# A nanobody against Aquimarina acylphosphatase, change by change

The starting design was a 118-residue nanobody (VHH) directed at acylphosphatase from Aquimarina. All structures and binding outcomes here are predictions, with no experimental measurements behind them.

Target sequence: MTKHYNITVKGIVQGVWYRKNTLEKAKQLNINGFVMNMPNGDVYVEAEGTSKQLNDLLEWCATGPEFAQVDTVSFEESHMKSFTDFEIRH

Starting nanobody: EVQLVESGGGLVQPGGSLRLSCAASGYIYSDQPPGWYRQAPGKGREFVAAIQYNGNTNYADSVKGRFTISRDNSKNTVYLQMNSLRAEDTAVYYCAADSDDPDVDDYWGQGTQVTVSS

Folding the sequences together gives this model.
């Protein structure tokens, strides 16, 4: 069963290739959605997949790419938007 | 052709200061100005500082309070003011643009050596 998570990542997460690495990880996990930089310095992700796929993504988000320093990862379940790919949004 | 050129490195005593510059030429596919990264001998590259177009800054914990990143829109240049330098700051300092676009090559400068030694 596919679910939809809205994910917020706080920390040193912009300017560290976070979005590019999130895209690569989502493709590895077969997750659809998007990632973007927020004006407040956060990275925001909407992701759709199975509970296992989404939990694996959340676990990765807590570590992030090599240059990142992740302080918190939070999420909430929301309604499906039925994304068909994973993209970086600006 | 896109180039990032660092300058301002050198030899300095502990407690000293240096100001690095990163001049960008050509078009860089990035929604962020170039940031600063460094590599000490025998270690991997690490993040130092980044600045967003809206003025928000981020610093590695090891440099907070000592280093300041800034930019000059008129010169297409990003600066790193390094104060209270320590031996552990010895590294090659690079600027690079985080494009977050998988279709665009990452752009790294050639680096400038900073050596902190008494």
């Amino acid at each position: 069963m596919t679910k939809h998570y809205n994910i917020t990542v706080k920390g040193i997460v912009q300017g560290v290739w976070y979005r590019k690495n999130t895209l690569e990880k989502a493709k590895q996990l077969n997750i659809n959605g998007f990632v973007m930089n927020m004006p407040n310095g956060d990275v925001y992700v909407e992701a759709e997949g199975t509970s296992k796929q989404l939990n694996d993504l959340l676990e990765w988000c807590a570590t992030g790419p090599e240059f990142a320093q992740v302080d918190t990862v939070s999420f909430e379940e929301s309604h499906m938007k039925s994304f068909t790919d994973f993209e970086i949004r600006h | 052709e896109v180039q990032l050129v660092e300058s301002g490195g050198g030899l300095v005593q502990p407690g000293g200061s240096l100001r690095l510059s990163c001049a960008a030429s050509g078009y860089i596919y990035s929604d962020q100005p170039p940031g600063w990264y460094r590599q000490a001998p025998g270690k991997g590259r690490e993040f130092v500082a980044a600045i967003q177009y809206n003025g928000n800054t981020n610093y590695a914990d090891s440099v907070k309070g000592r280093f300041t990143i800034s930019r000059d829109n008129s010169k297409n240049t990003v600066y790193l003011q390094m104060n209270s330098l320590r031996a552990e700051d010895t590294a090659v300092y690079y600027c690079a643009a985080d494009s977050d676009d998988p279709d665009v090559d990452d752009y790294w400068g050639q680096g400038t050596q900073v050596t902190v030694s008494s």

Numbering is sequential along each chain, without an antibody scheme. The nanobody sat over the target loop running from V13 to W17. Its framework residues Y37, R45, F47 and W108 together covered target I12, V16, W17 and F67. Binder D98 hydrogen-bonded to the loop's backbone, while binder D31, D100 and D106 formed salt bridges with target R19 or K20. Every change below is in the binder.

## 1. Y53W/D106Y

Y53 in CDR2 had no consistent contact, while D106 in CDR3 hydrogen-bonded to target W17 and paired with K20. Predicted binding fell relative to the starting design. No reliable pose emerged, and neither change could be blamed individually.

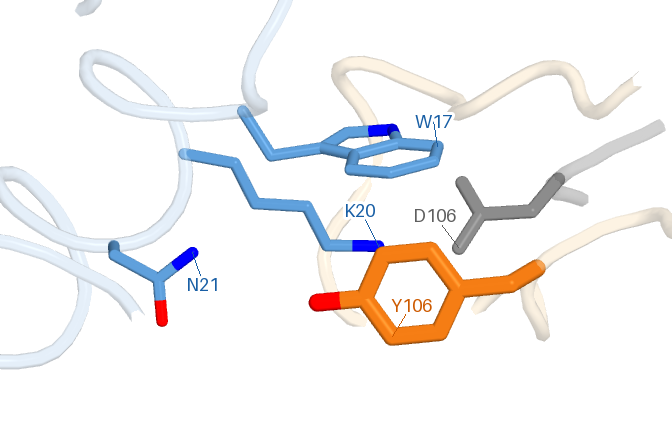
D106Y near target W17, K20 and N21, with the old side chain gray, the new one orange and target residues blue. Only one of the repeated predictions is pictured each time, with dashes for its possible hydrogen bonds; the text counts only contacts that most of the models share.

## 2. D98H/D106W

D98 in CDR3 bonded to the backbone of target V16 and W17, and D106 held W17 and K20. With both replaced, binding was expected to weaken greatly. The placement was uncertain, but bulky rings plausibly suited these aspartate sites poorly.

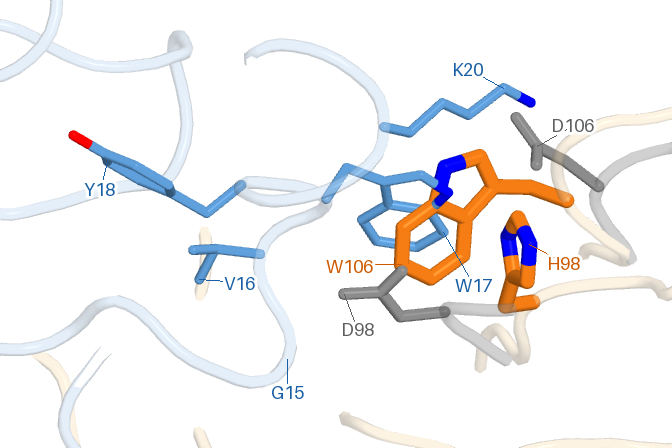
D98H/D106W laid onto the earlier pose, near target G15 to Y18 and K20.

## 3. N58P/A97L

N58 in CDR2 rested against target I12, and A97 in CDR3 grazed W17. Swapping in proline and leucine gave a far stronger predicted binder, which became the current lead.

Both positions kept their partners. Binder P33 gained contact with target Q14, and binder D31 traded its R19 salt bridge for backbone hydrogen bonds to target R19 and N37. Proline may have stiffened the backbone beside nonpolar I12, but the credit belonged to the pair.

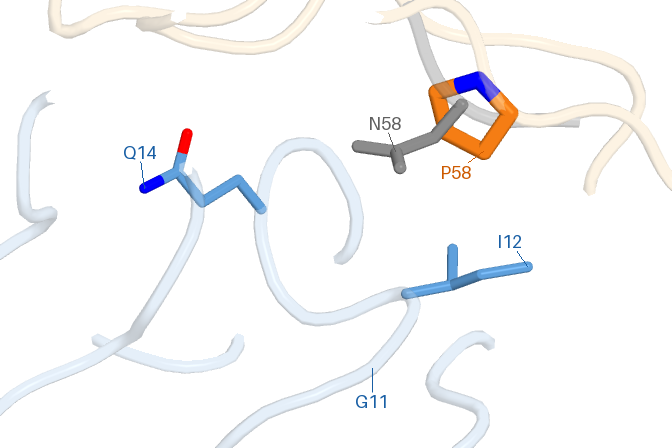
N58P near target G11, I12 and Q14.

## 4. D106Y

D106 still held target W17 and K20. Tested alone, the tyrosine was predicted to bind more weakly than the current lead. It lay against both residues and hydrogen-bonded to target N21, but lost the salt bridge. Its ring may have fitted awkwardly despite the new contacts.

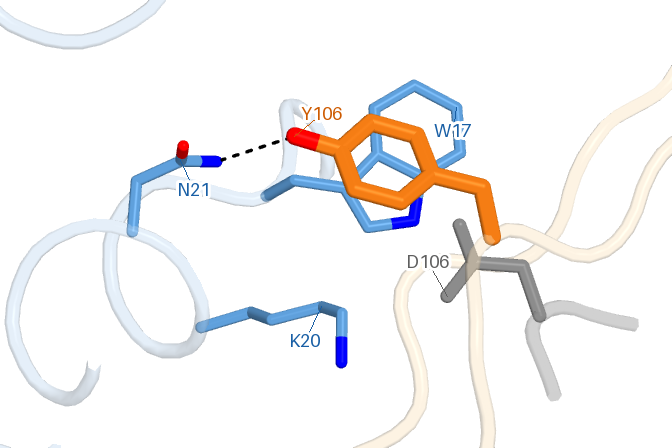
D106Y near target W17, K20 and N21.

## 5. A50T/Y53W

In CDR2, A50 skimmed target Q14 and G15. Y53 by now lay against target N37, M38 and P39, with a backbone hydrogen bond to Q14. The result was a predicted gain, making this variant the current lead.

T50 settled against G15 and W53 kept the tyrosine's contacts, although binder D31 and D100 lost hydrogen bonds to target H90. Either larger side chain could have filled space better.

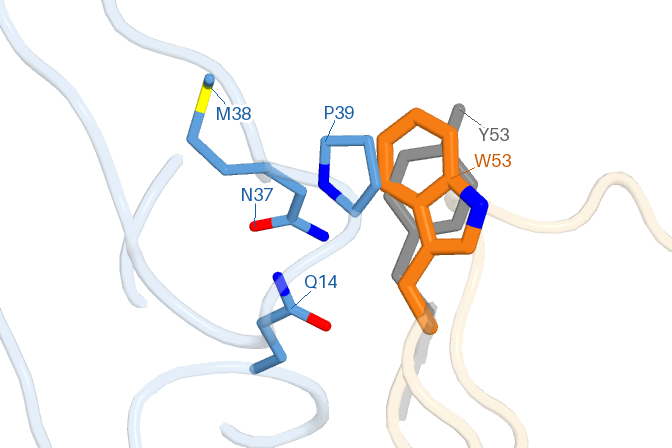
Y53W near target Q14, N37, M38 and P39.

## 6. Q52N/D98L

Q52 in CDR2 touched target Q14. D98 now bonded to the backbone of target G15, V16 and W17 and paired with R19. These changes were expected to weaken binding sharply. No dependable pose was found. Leucine's inability to accept side-chain hydrogen bonds was a likely contributor.

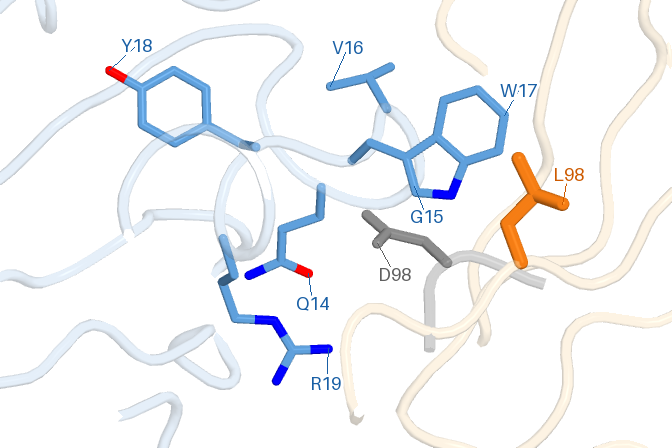
D98L near target Q14 to R19.

## 7. D100E

D100 in CDR3 only brushed target R19, I88 and H90. Lengthening it to glutamate produced a much weaker predicted binder.

E100 gained a salt bridge with target R19 and bonds to the R19 and K20 backbone. However, the pose shifted, separating binder Y37 from target F67 and binder F47 from target I12. The local gains apparently came at the framework's expense.

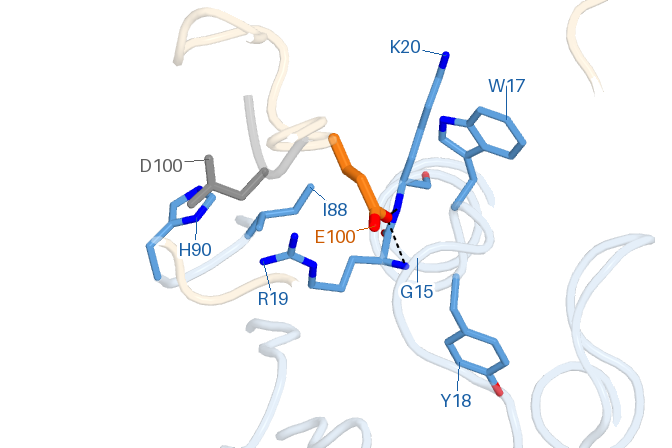
D100E near target W17, R19, K20 and H90.

## 8. D98G/S99G

D98 gripped the target loop, while neighboring S99 lightly touched W17 and R19. The double glycine variant was modelled as binding less strongly than the current lead. G98 made no lasting contact, and binder Q52 and W53 lost interactions with target Q14. Losing the carboxylate and loosening CDR3 could both have mattered.

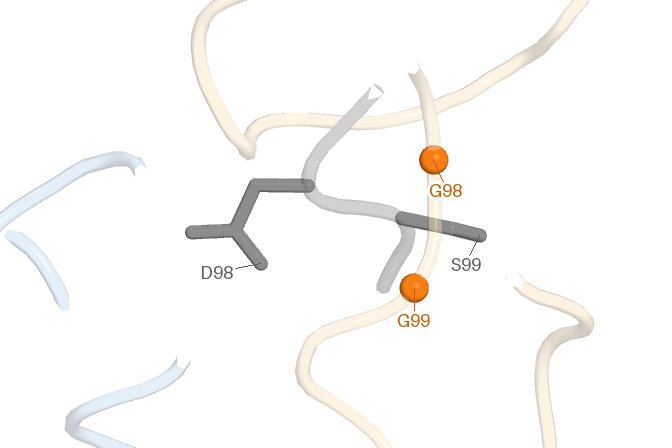
D98G/S99G, with the old binder laid onto the new pose and no target residue close enough to draw.

## 9. Q32M/D106M

Q32 in CDR1 no longer had a regular partner, while D106 met target W17 and K20. Predicted binding was roughly level with the current lead, which was retained. Neither methionine engaged the target consistently, and binder D31 and D100 regained bonds to target H90. The K20 salt bridge thus seemed dispensable here.

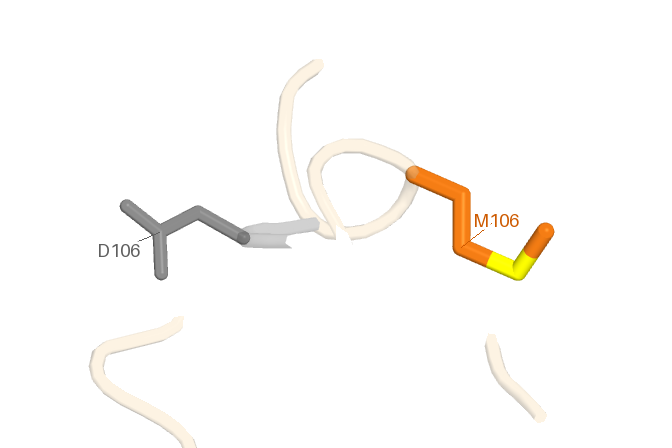
D106M, with the old binder laid onto the new pose and no target residue close enough to draw.

## 10. D98N

D98 engaged the target's G15 to W17 backbone and R19. With its neutral counterpart, binding was expected to drop steeply. N98 still touched G15 and W17, but of its hydrogen bonds only that to W17 survived, and the salt bridge vanished. Such a conservative change suggested that charge mattered beyond shape.

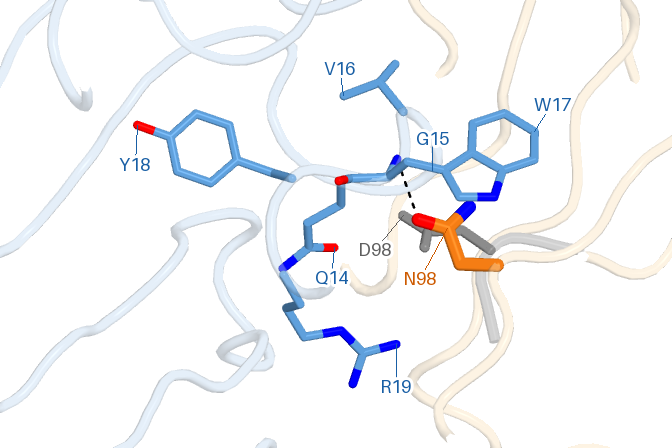
D98N near target Q14 to R19.

## 11. N54H

N54 in CDR2 hydrogen-bonded to the backbone of target P39 and N40. Histidine left a weaker predicted binder. H54 merely leaned on P39, so the small amide probably fitted this loop's backbone better than a ring did.

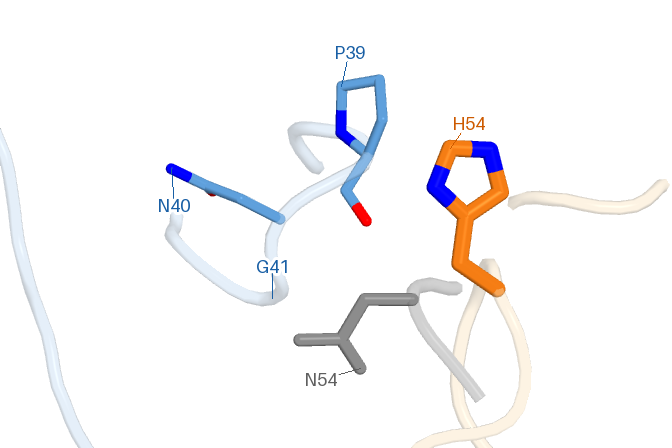
N54H near target P39, N40 and G41.

## 12. Q52T

Q52 lay alongside target Q14. The threonine variant was computed to bind less well than the current lead. T52 still touched Q14, so the contacts did not explain the loss.

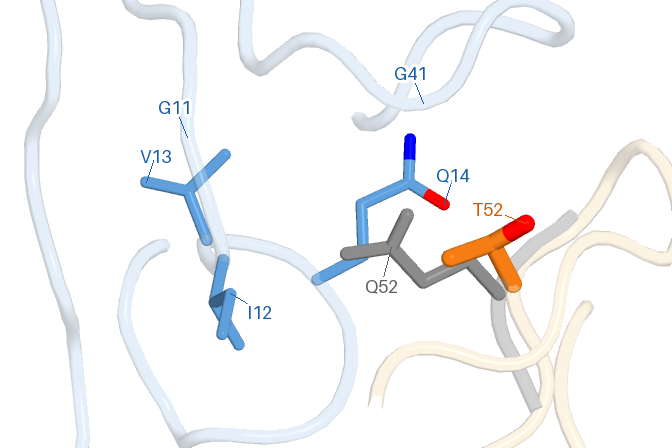
Q52T near target G11 to Q14 and G41.

## 13. D98V

D98 tied the binder to the target loop's backbone and R19. With valine there, the predicted result was a large loss. The pose could not be trusted, but a branched, nonpolar side chain would be expected to leave those polar groups unsatisfied.

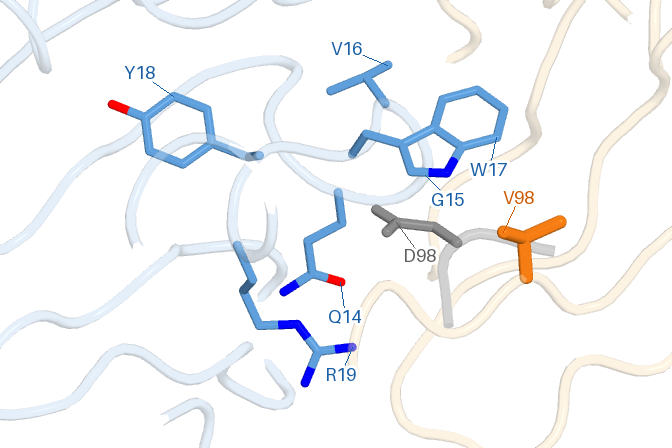
D98V near target Q14 to R19.

## 14. N54L/S99D

N54 bonded to target P39 and N40, and S99 grazed W17 and R19. Applying both changes was predicted to weaken binding severely.

L54 kept only nonpolar contact with P39, D99 formed no salt bridge, and binder W53 lost its hold on target Q14 and N37. As with histidine, losing N54's bonds probably hurt, though D99 may have contributed.

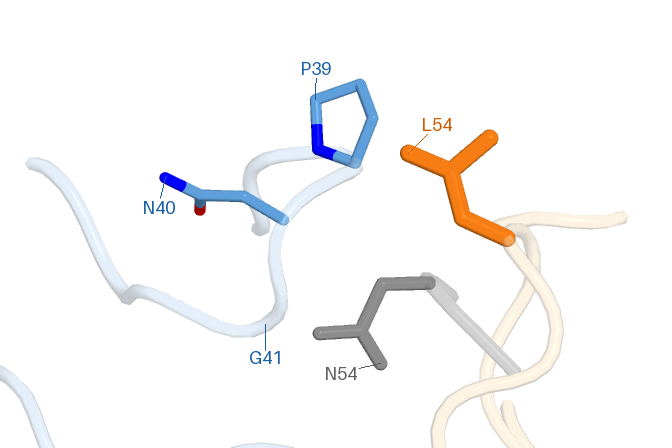
N54L near target P39, N40 and G41.

## 15. D100T

D100 sat at the fringe of target R19, I88 and H90. Threonine yielded a stronger predicted binder and became the current lead.

T100 nestled against R19 and I88 and hydrogen-bonded to H90, as binder D31 now did too. A methyl and a hydroxyl probably suited this mixed surface, without the reach of glutamate, which had shifted the pose.

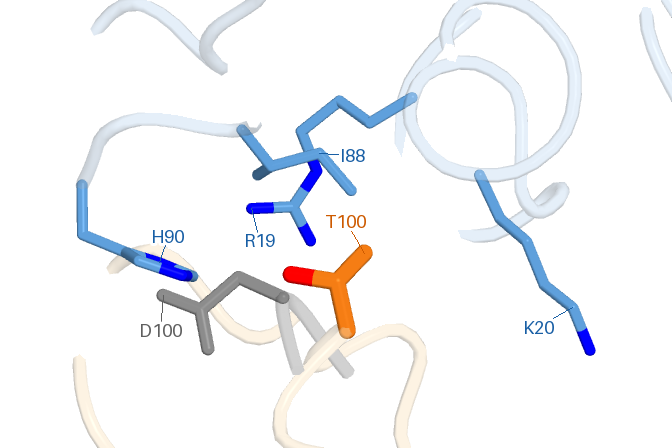
D100T near target R19, K20, I88 and H90.

## 16. D98N/D106G

D98 held the target loop and R19, while D106 paired with K20. This variant was predicted to bind far more weakly than the current lead.

N98 kept the bonds to the loop's backbone this time, but again lacked the R19 salt bridge. G106 only skimmed target W17, and binder D105 took over K20. Given D98N's effect alone, the missing charge at 98 was the likelier cause.

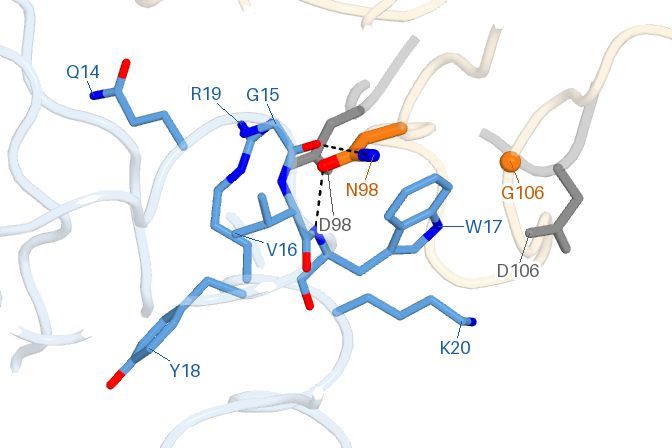
D98N/D106G near target Q14 to K20.

## 17. P33F/P58K

P33 in CDR1 rested on target Q14 and G15, and P58 on I12. The outcome was a steep fall in predicted binding. K58 still met I12, but F33 hardly reached its partners, and binder D98 lost its bonds to target G15 and V16. Removing the prolines may have unsettled the fit over the loop.

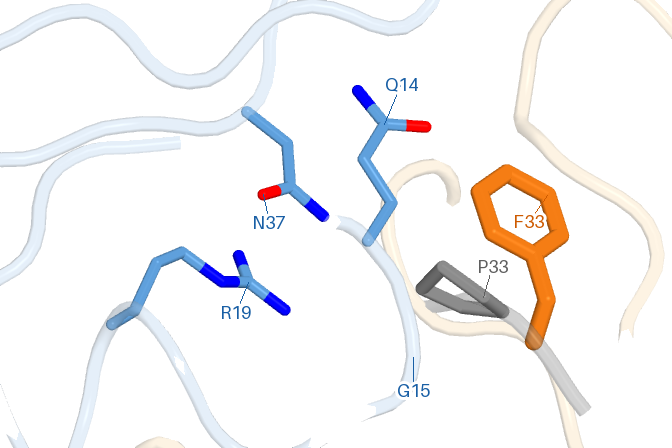
P33F near target Q14, G15, R19 and N37.

## 18. P58F

P58 sat against target I12. With phenylalanine, binding was expected to weaken greatly. F58 still touched I12, but binder P33 lost target Q14, and binder D31 lost its backbone bonds to target R19 and N37. This reversed the gains seen with N58P/A97L, suggesting that proline's compact, rigid shape mattered more than nonpolar bulk.

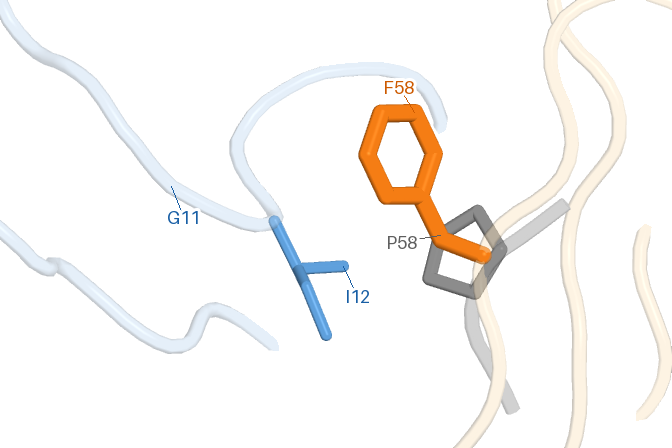
P58F near target G11 and I12.

## The final design

The best design was variant 15, carrying A50T/Y53W/N58P/A97L/D100T. It had a confidently modelled interface and far stronger predicted binding than the start.

Final nanobody: EVQLVESGGGLVQPGGSLRLSCAASGYIYSDQPPGWYRQAPGKGREFVATIQWNGNTPYADSVKGRFTISRDNSKNTVYLQMNSLRAEDTAVYYCALDSTDPDVDDYWGQGTQVTVSS

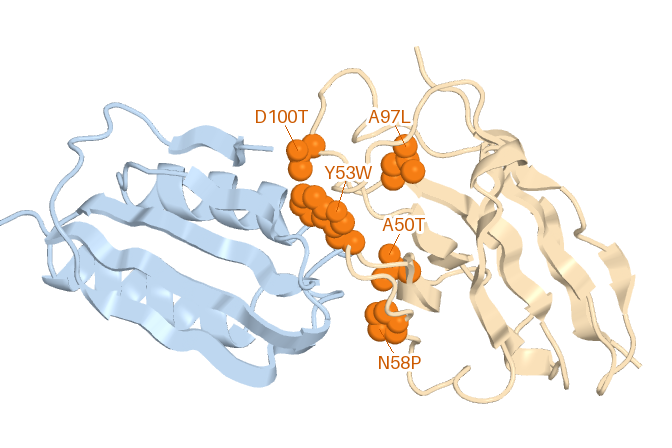
The final complex, with the target pale blue, the binder pale orange and side chains that differ from the start as orange spheres.

## What this target wants

Above all, the predictions favored aspartate at binder position 98, meeting the target's G15 to W17 backbone and R19. Every variant replacing it fared worse. Around it, binder Y37, F47 and W108 supplied aromatic cover for target I12, V16, W17 and F67, though these were never varied.

The predictions also favored proline at 58 beside target I12, asparagine at 54 for the P39 and N40 backbone, glutamine at 52 beside Q14, and threonine at 100 against R19, I88 and H90. T50 with W53, and L97 with P58, were supported only as pairs. Position 106 tolerated methionine alongside Q32M.

They disfavored aromatic rings at 58 and 106, histidine or leucine at 54, and glutamate at 100, where extra contacts came with a displaced framework.